Student: The target is a type II toxin-antitoxin system PemK/MazF family toxin from Paenibacillaceae: MRFGIMYSQGDILLIPFPYSDMSTTKQRPVLVLSNTTYNRSQSDLVVAAITSNLINKTYSIQITTDDLDEGQLRATSAVRADKIYTFSNQIVIKKFGHLKTPFFSEVKQQLMHLLNE

The starting minibinder is: SFFAVLERLWREHFGGMPSRASEGEYVRALQRFFRVAKRVAREMGLSDSEFREELLAAYEYLQ

Backbone model:
Amino acid sequence: MRFGIMYSQGDILLIPFPYSDMSTTKQRPVLVLSNTTYNRSQSDLVVAAITSNLINKTYSIQITTDDLDEGQLRATSAVRADKIYTFSNQIVIKKFGHLKTPFFSEVKQQLMHLLNE
Amino acid sequence: SFFAVLERLWREHFGGMPSRASEGEYVRALQRFFRVAKRVAREMGLSDSEFREELLAAYEYLQ
Repeated sequence: MRFGIMYSQGDILLIPFPYSDMSTTKQRPVLVLSNTTYNRSQSDLVVAAITSNLINKTYSIQITTDDLDEGQLRATSAVRADKIYTFSNQIVIKKFGHLKTPFFSEVKQQLMHLLNE
Repeated sequence: SFFAVLERLWREHFGGMPSRASEGEYVRALQRFFRVAKRVAREMGLSDSEFREELLAAYEYLQ
């Protein structure tokens, strides 16, 4: 079992991203979807992509700095509830912020819409 | 050195990736890079904390 920095559901983390868009940044934010019990017991995290590309995307939730209870966004961003990935927690550069509960609930609702007929 | 290994692996996994690569292509490359890097670190006898320190340093350097 591997112990390190513990991440919580709703955390916004930075991962390596070697090809930046307009900002030329080498880091990209992701939203932790997996619950704390999972994150504590597994070496992996389940996350959703966060993008500054706001072109009308189904299953996207727009967020701004005001929707975070920790951290700041440089621009209005979107959580892509349809872009879900599993990463080792060791790949994470750092915790960047945390999404307020009501907005995380919206993300969960969009994911449920994706999964339901 | 392990850092030199990371630099080589990074270039191998990302150096030929087109600027218009999909998010999925990038994610798969990152997952492959990490898997190989972790394996090499283990073979070289790095602890998990040593591996993470080297990996973070490489992220800053390689941009």

All structures and binding effects here are computed, not measured.

Assess whether Tyr26Gln/Val27Ala/Arg52Lys in the binder damages binding.

Tutor: It doesn't; predicted binding improves, and this mutant becomes the reference. Gln26 keeps tyrosine's contacts with target Phe17 and Pro18 and also reaches Tyr19, hydrogen bonding to its backbone. Ala27 still meets target Tyr85 and Phe87. Lys52, like arginine, bonds to the backbone of target Gln90 and Val92, and now also rests against Gln90. The new hydrogen bond plausibly helps, but the swaps share the credit.

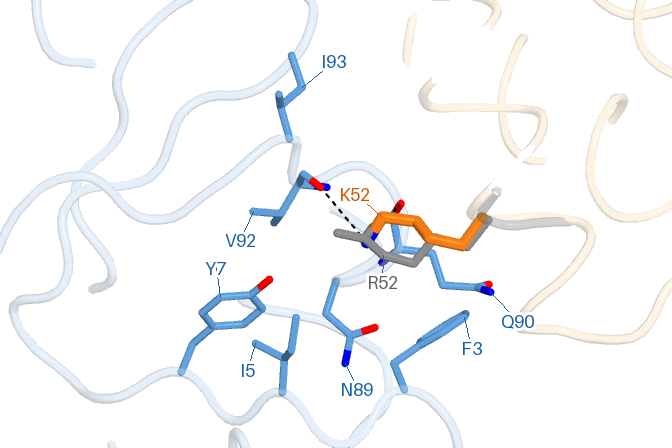
Arg52Lys near target Asn89, Gln90 and Val92, with the old side chain gray, the new one orange and target residues blue. In every panel, a dashed line is a polar contact in that particular model; the discussion ignores those that don't recur across predictions.

Student: What is the expected affinity change for Ser19Asn/Ser49Glu?

Tutor: None to speak of, so the reference stays. Binder Ser19, in a loop, lies against target Tyr19, which asparagine only grazes. Position 49 makes no lasting contact either way. Binder Lys52 loses its bond to the target's Gln90 backbone, apparently at little cost.

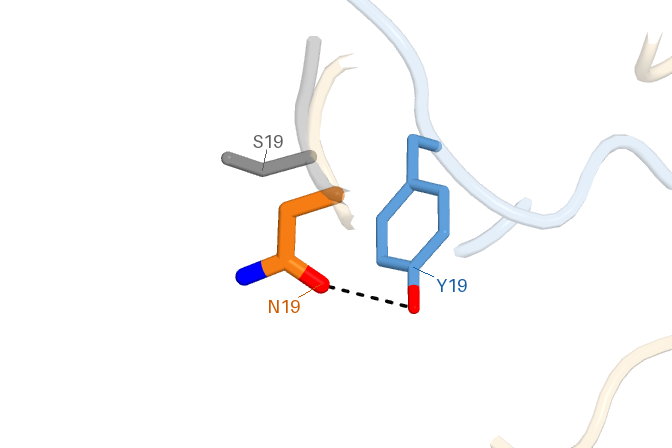
Ser19Asn beside target Tyr19.

Student: Tell me if Leu30Phe/Phe34Met/Lys38Ala compromises binding.

Tutor: Yes, predicted binding is severely compromised, with no reliable docking. In the reference's second helix, Leu30 sits against target Pro16 and Phe87, Phe34 covers Ser88, Gln90 and Ile91, and Lys38 hydrogen bonds to Gln90. Reshaping both hydrophobic side chains while removing that bond may be too much.

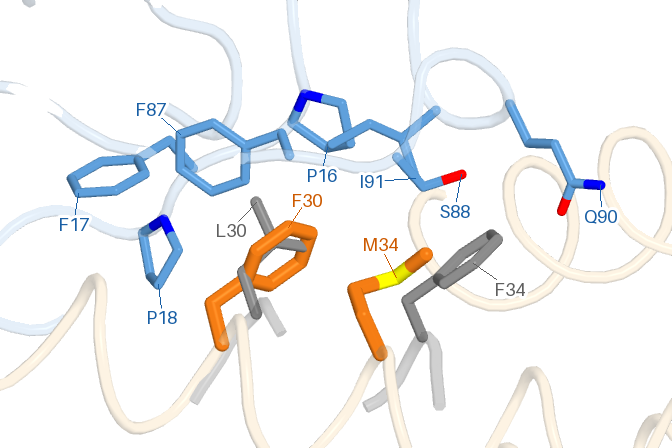
Leu30Phe and Phe34Met near target Pro16, Phe87, Gln90 and Ile91.

Student: Assess whether Met17Leu/Tyr59Phe damages binding.

Tutor: It doesn't; modelled binding is stable, and neither swap is kept. Met17 only brushes target Pro18 and Tyr19, whereas leucine settles against both and its backbone bonds to Tyr19. Phe59 adds target Ile91 to tyrosine's contacts with Pro16 and Ile93. These added contacts bring no clear gain.

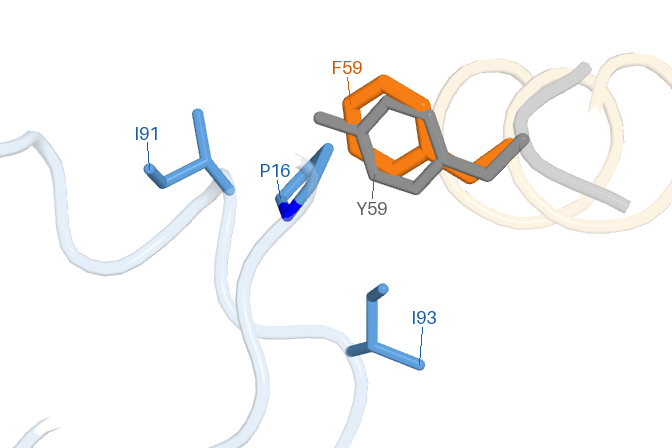
Tyr59Phe among target Pro16, Ile91 and Ile93.

Student: What is the expected affinity change for Asp48Met/Leu55Val?

Tutor: A large decrease, with no trustworthy complex. Both original residues, in the binder's third helix, only skim target Gln90, so contacts don't explain it. Valine suits helices less well than leucine, which might disturb the binder itself.

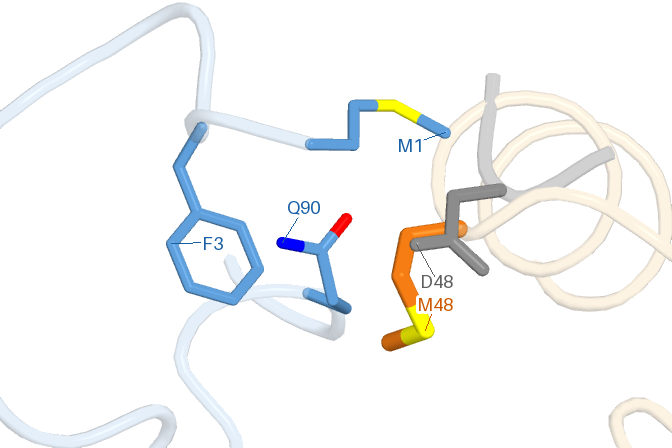
Asp48Met near target Met1, Phe3 and Gln90.

Student: Tell me if Ala27Ser/Gln63Glu compromises binding.

Tutor: Yes, badly in the prediction, which finds no convincing placement. Ala27 faces the rings of target Tyr85 and Phe87, where a hydroxyl may be costly to bury. The terminal Gln63 hardly reaches target Lys26 and Gln27, making it the less obvious suspect.

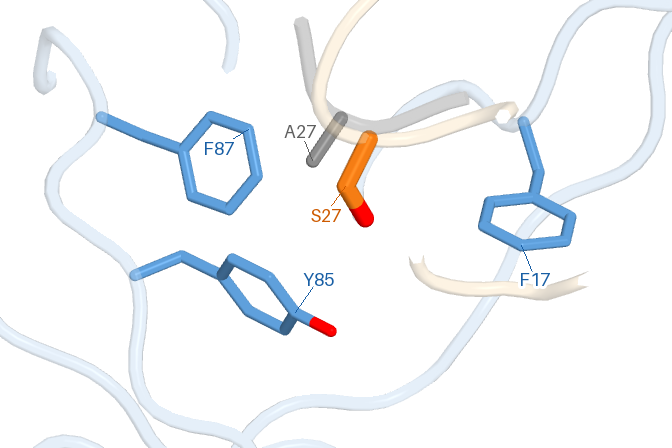
Ala27Ser near target Phe17, Tyr85 and Phe87.

Student: Assess whether Glu23Ser/Leu30Ile/Lys52Leu damages binding.

Tutor: It does; predicted binding suffers greatly, and the docking is uncertain. Serine cannot reproduce Glu23's salt bridge with target Arg28, and leucine's side chain cannot donate Lys52's hydrogen bonds to the target backbone. Isoleucine also changes the shape facing target Pro16 and Phe87. Any of these could matter.

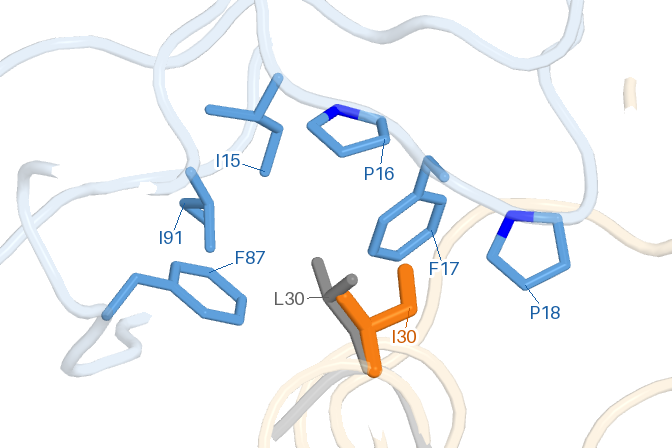
Leu30Ile near target Pro16 and Phe87, with the mutant laid onto the reference's pose.

Student: What is the expected affinity change for Phe34Gln/Lys38Thr?

Tutor: A steep decrease, without a dependable structure. Glutamine replaces the ring covering target Ser88, Gln90 and Ile91, and threonine is probably too short for Lys38's bond to Gln90. As with Leu30Phe/Phe34Met/Lys38Ala, ring and lysine go together, so their effects are entangled.

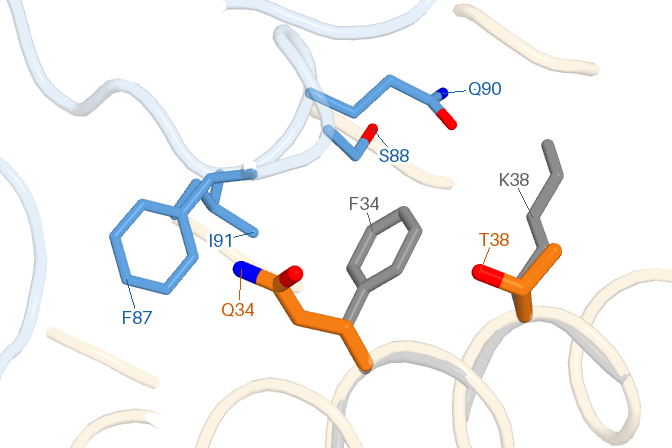
Phe34Gln and Lys38Thr near target Ser88, Gln90 and Ile91.

Student: Tell me if Ala58Leu/Tyr59Phe compromises binding.

Tutor: It doesn't; it greatly strengthens predicted binding, and both swaps enter the reference. Phe59 again adds target Ile91 to Pro16 and Ile93, a nonpolar patch suited to a plain ring. Binder Trp10 gains contact with target Pro18, Leu55 meets Gln90, and Asp48's backbone bonds to Gln90. Position 58 has no persistent target contact, yet Tyr59Phe brought no gain alongside Met17Leu. Leu58 may therefore help indirectly, perhaps by steadying the helices.

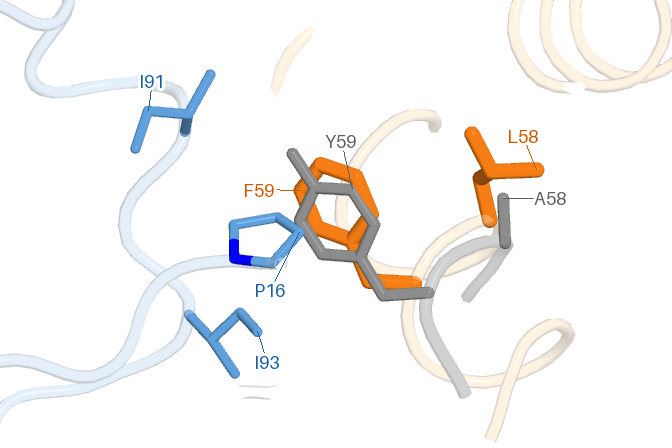
Tyr59Phe and Ala58Leu, with target Pro16, Ile91 and Ile93.

Student: Assess whether Phe34Tyr/Met44Arg damages binding.

Tutor: It doesn't; computed binding improves, making this the reference. Tyr34 keeps the ring against target Ser88, Gln90 and Ile91 and adds hydrogen bonds to Ser88 and Gln90, while binder Lys38 loses its bond to Gln90. Position 44 stays off the interface. The hydroxyl is the likelier contributor, though it isn't tested alone.

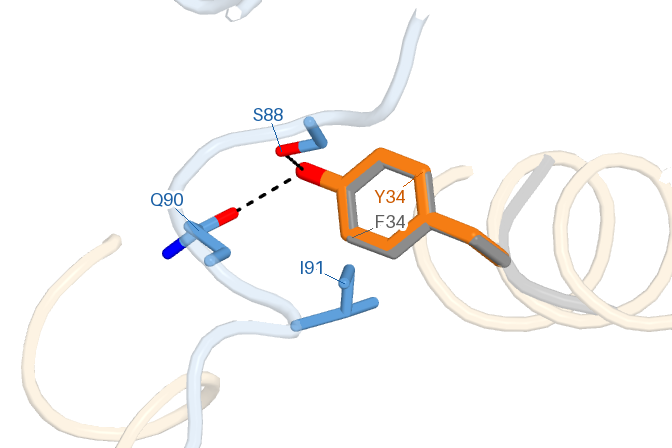
Phe34Tyr beside target Ser88, Gln90 and Ile91.

Student: What is the expected affinity change for Gln26Asn/Asp48Glu?

Tutor: A large decrease. Asn26, one carbon shorter, still touches target Phe17 but loses Tyr19 and the bond to its backbone. Binder Met17 also lets go of Tyr19, and Trp10 of target Pro16, although Ala27 picks up Phe17. Glu48 preserves the backbone bond to target Gln90, so the shorter reach at 26 seems the likelier cause.

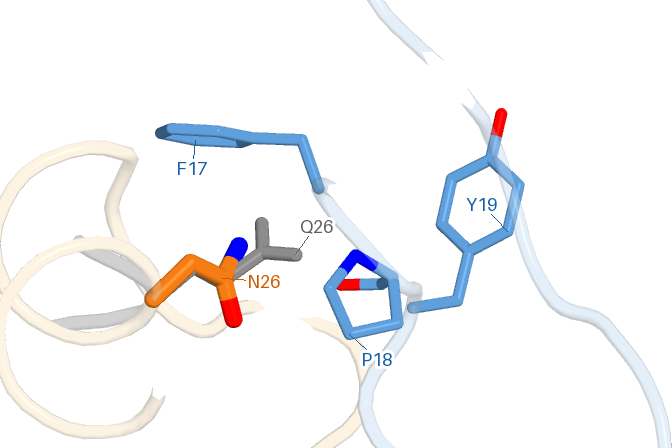
Gln26Asn near target Phe17, Pro18 and Tyr19.

Student: Tell me if Glu23Ile/Lys52Leu/Gln63Met compromises binding.

Tutor: Yes, heavily; no credible complex is predicted. In the reference, Glu23 pairs with target Arg28 amid Phe17, Lys83 and Tyr85. Lys52 bonds to the backbone of target Asn89, Gln90 and Val92, and Gln63 to that of Thr25. The hydrophobic replacements cannot supply these polar links.

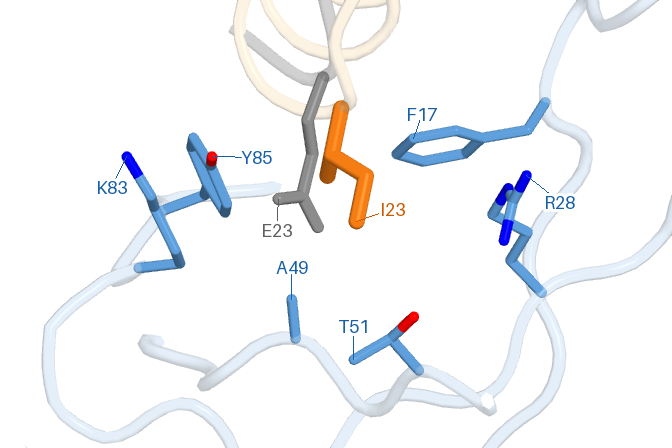
Glu23Ile near target Phe17, Arg28, Lys83 and Tyr85.

Student: Assess whether Asp48Phe/Leu62Arg damages binding.

Tutor: It does; modelled binding suffers sharply, with no settled docking. Asp48 bonds to target Gln90 through its backbone, which phenylalanine also has, and Leu62 just grazes target Lys26. Arginine might be repelled by that lysine, but the contacts offer no firm explanation.

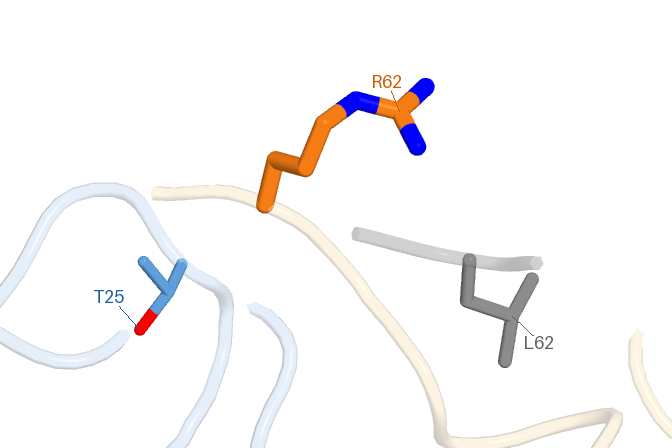
Leu62Arg near target Thr25, with the mutant laid onto the reference's pose.

Student: What is the expected affinity change for Ala27Ile/Phe59Tyr?

Tutor: A large decrease. Ile27 keeps target Tyr85 but loses Phe87, and Tyr59 gives up target Ile91. Binder Leu30 also leaves Phe87, while Ser19 loses contact with target Tyr19 and Gln26 its bond there. Isoleucine's bulk may lift the second helix away, though valine was accommodated in the starting design.

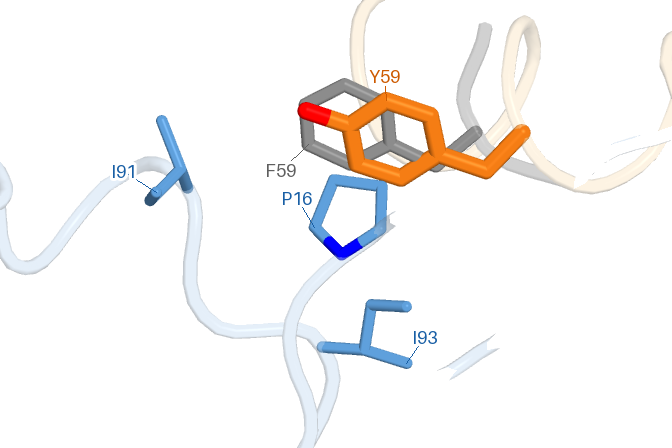
Phe59Tyr among target Pro16, Ile91 and Ile93.

Student: Tell me if Ser19Ala/Gln26Phe/Phe59Tyr compromises binding.

Tutor: Yes, predicted binding is weaker. Phe26 spreads across target Ile15, Pro16, Phe17, Pro18 and Arg28 but abandons Tyr19, which Ala19 scarcely reaches. Tyr59 again loses target Ile91. Binder Gly24 gains a backbone bond to target Tyr85, while Glu23, Leu30 and Gln63 shed contacts. The broad ring apparently cannot offset these losses.

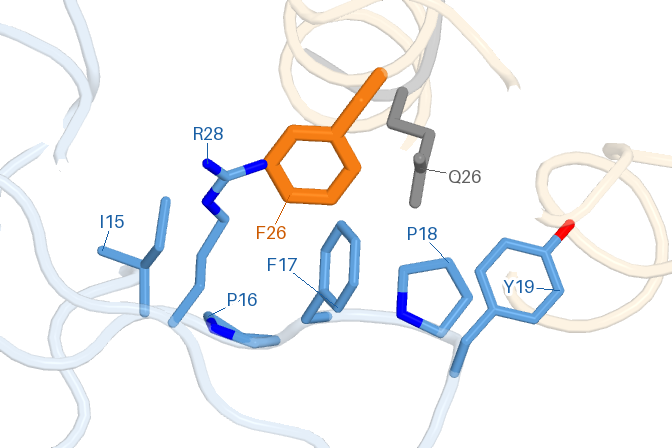
Gln26Phe near target Ile15 through Tyr19 and Arg28.

Student: Assess whether Leu30Trp/Phe51His damages binding.

Tutor: It does; predicted binding falls drastically, leaving no reliable arrangement. Tryptophan is probably too large for Leu30's space by target Pro16 and Phe87. Histidine also puts a smaller, more polar ring where Phe51 leans on target Gln90.

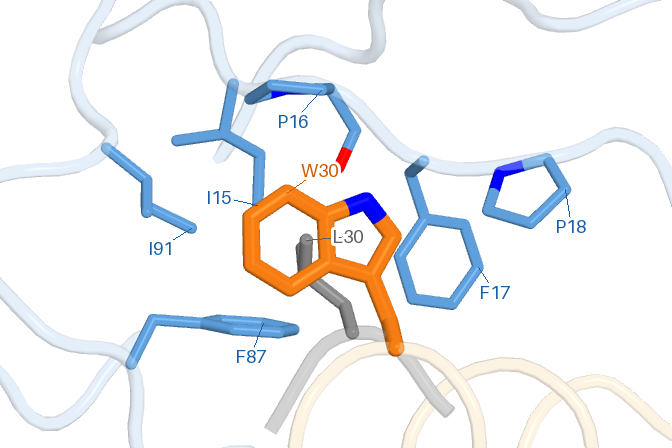
Leu30Trp near target Pro16, Phe87 and Ile91.

Student: What is the expected affinity change for Ala4Asp/Ser19Pro/Gln26Ala?

Tutor: A decrease. Ala26 retains only target Phe17, and Pro19 trades target Tyr19 for a glancing touch of Ser20. Position 4 is off the interface, while binder Trp10 and Gln63 lose contact with target Pro16 and Thr25, respectively. Again, releasing Tyr19 accompanies a poorer prediction.

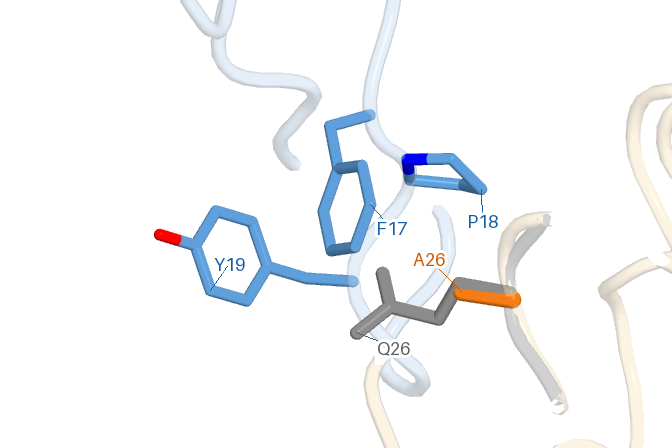
Gln26Ala near target Phe17, Pro18 and Tyr19.

Student: Tell me if Leu30Ile/Phe59Met compromises binding.

Tutor: Yes, predicted binding is much weaker. Ile30 keeps target Pro16 but exchanges Phe87 for Phe17 and Pro18, and Met59 misses target Ile91. Binder Leu55 now reaches Ile91 and Asp48 rests on target Gln90, but the Tyr34 and Asp48 bonds to Gln90 vanish, as does Phe51's contact. Both swaps are hydrophobic, which suggests that shape matters here.

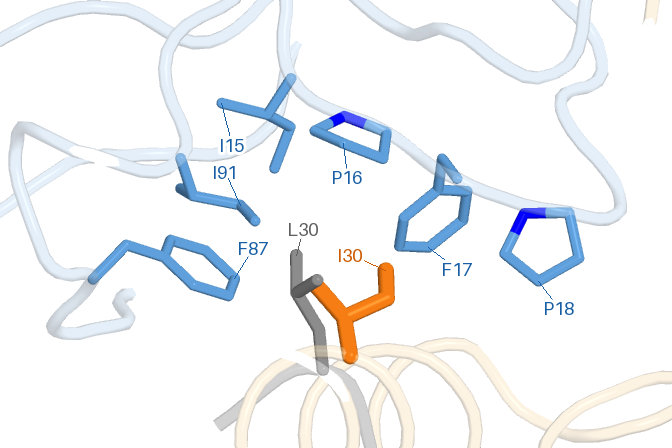
Leu30Ile near target Pro16, Phe17, Pro18 and Phe87.

Student: Assess whether Phe14Asp/Gln26Arg/Leu30Val damages binding.

Tutor: It does; computed binding suffers severely, with no believable docking. Aspartate puts a charge where Phe14 covers target Pro18. Arginine replaces the glutamine that bonds to target Tyr19, and valine may be too short to span Pro16 and Phe87. The blame can't be divided.

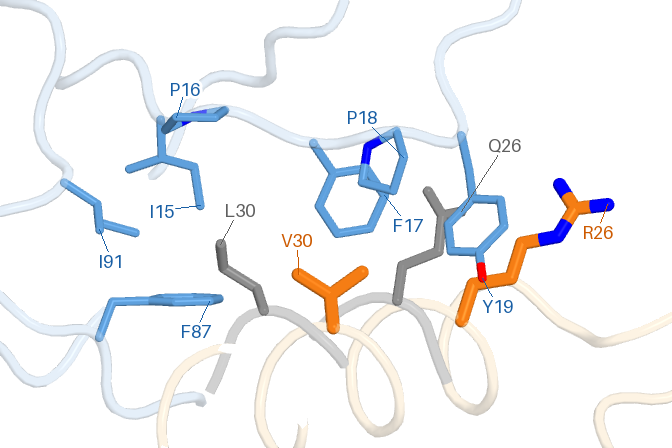
Leu30Val and Gln26Arg near target Pro16, Phe17, Tyr19 and Phe87.

Student: Which design comes out best overall?

Tutor: The reference carrying Tyr26Gln/Val27Ala/Phe34Tyr/Met44Arg/Arg52Lys/Ala58Leu/Tyr59Phe. It is predicted to bind far better than the start, with a confidently modelled interface: SFFAVLERLWREHFGGMPSRASEGEQARALQRFYRVAKRVARERGLSDSEFKEELLALFEYLQ

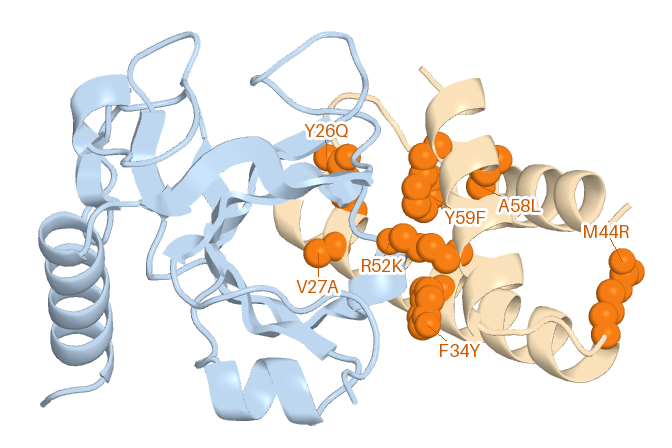
The whole final complex, with the target pale blue, the binder pale orange and side chains that differ from the start as orange spheres.

Student: What does this target want from a binder?

Tutor: The predictions favor closely fitted hydrophobic side chains bordered by polar links, although no swap is tested alone. In the binder, they favor Leu30 against target Pro16 and Phe87, Phe59 against Pro16, Ile91 and Ile93, and a small nonpolar Ala27 against Tyr85 and Phe87. Binder Trp10 and Phe14 cover target Pro18, and Phe51 and Leu55 flank Gln90. Leu58 and Arg44 accompany gains without steady contact.

For polar links, they favor binder Glu23 pairing with target Arg28, Gln26 reaching the Tyr19 backbone, Tyr34 bonding to Ser88 and Gln90, and Lys52 meeting the backbone of Asn89, Gln90 and Val92. Binder Gln31 and Gln63 add bonds to the backbone of target Thr86 and Thr25.

They disfavor mutants that replace binder Leu30, even with isoleucine, shorten or enlarge Gln26, put serine or isoleucine at 27, remove the ring at 34, or strip the charges from 23 and 52. Every mutant replacing Asp48 also fares badly, for reasons the contacts leave unclear.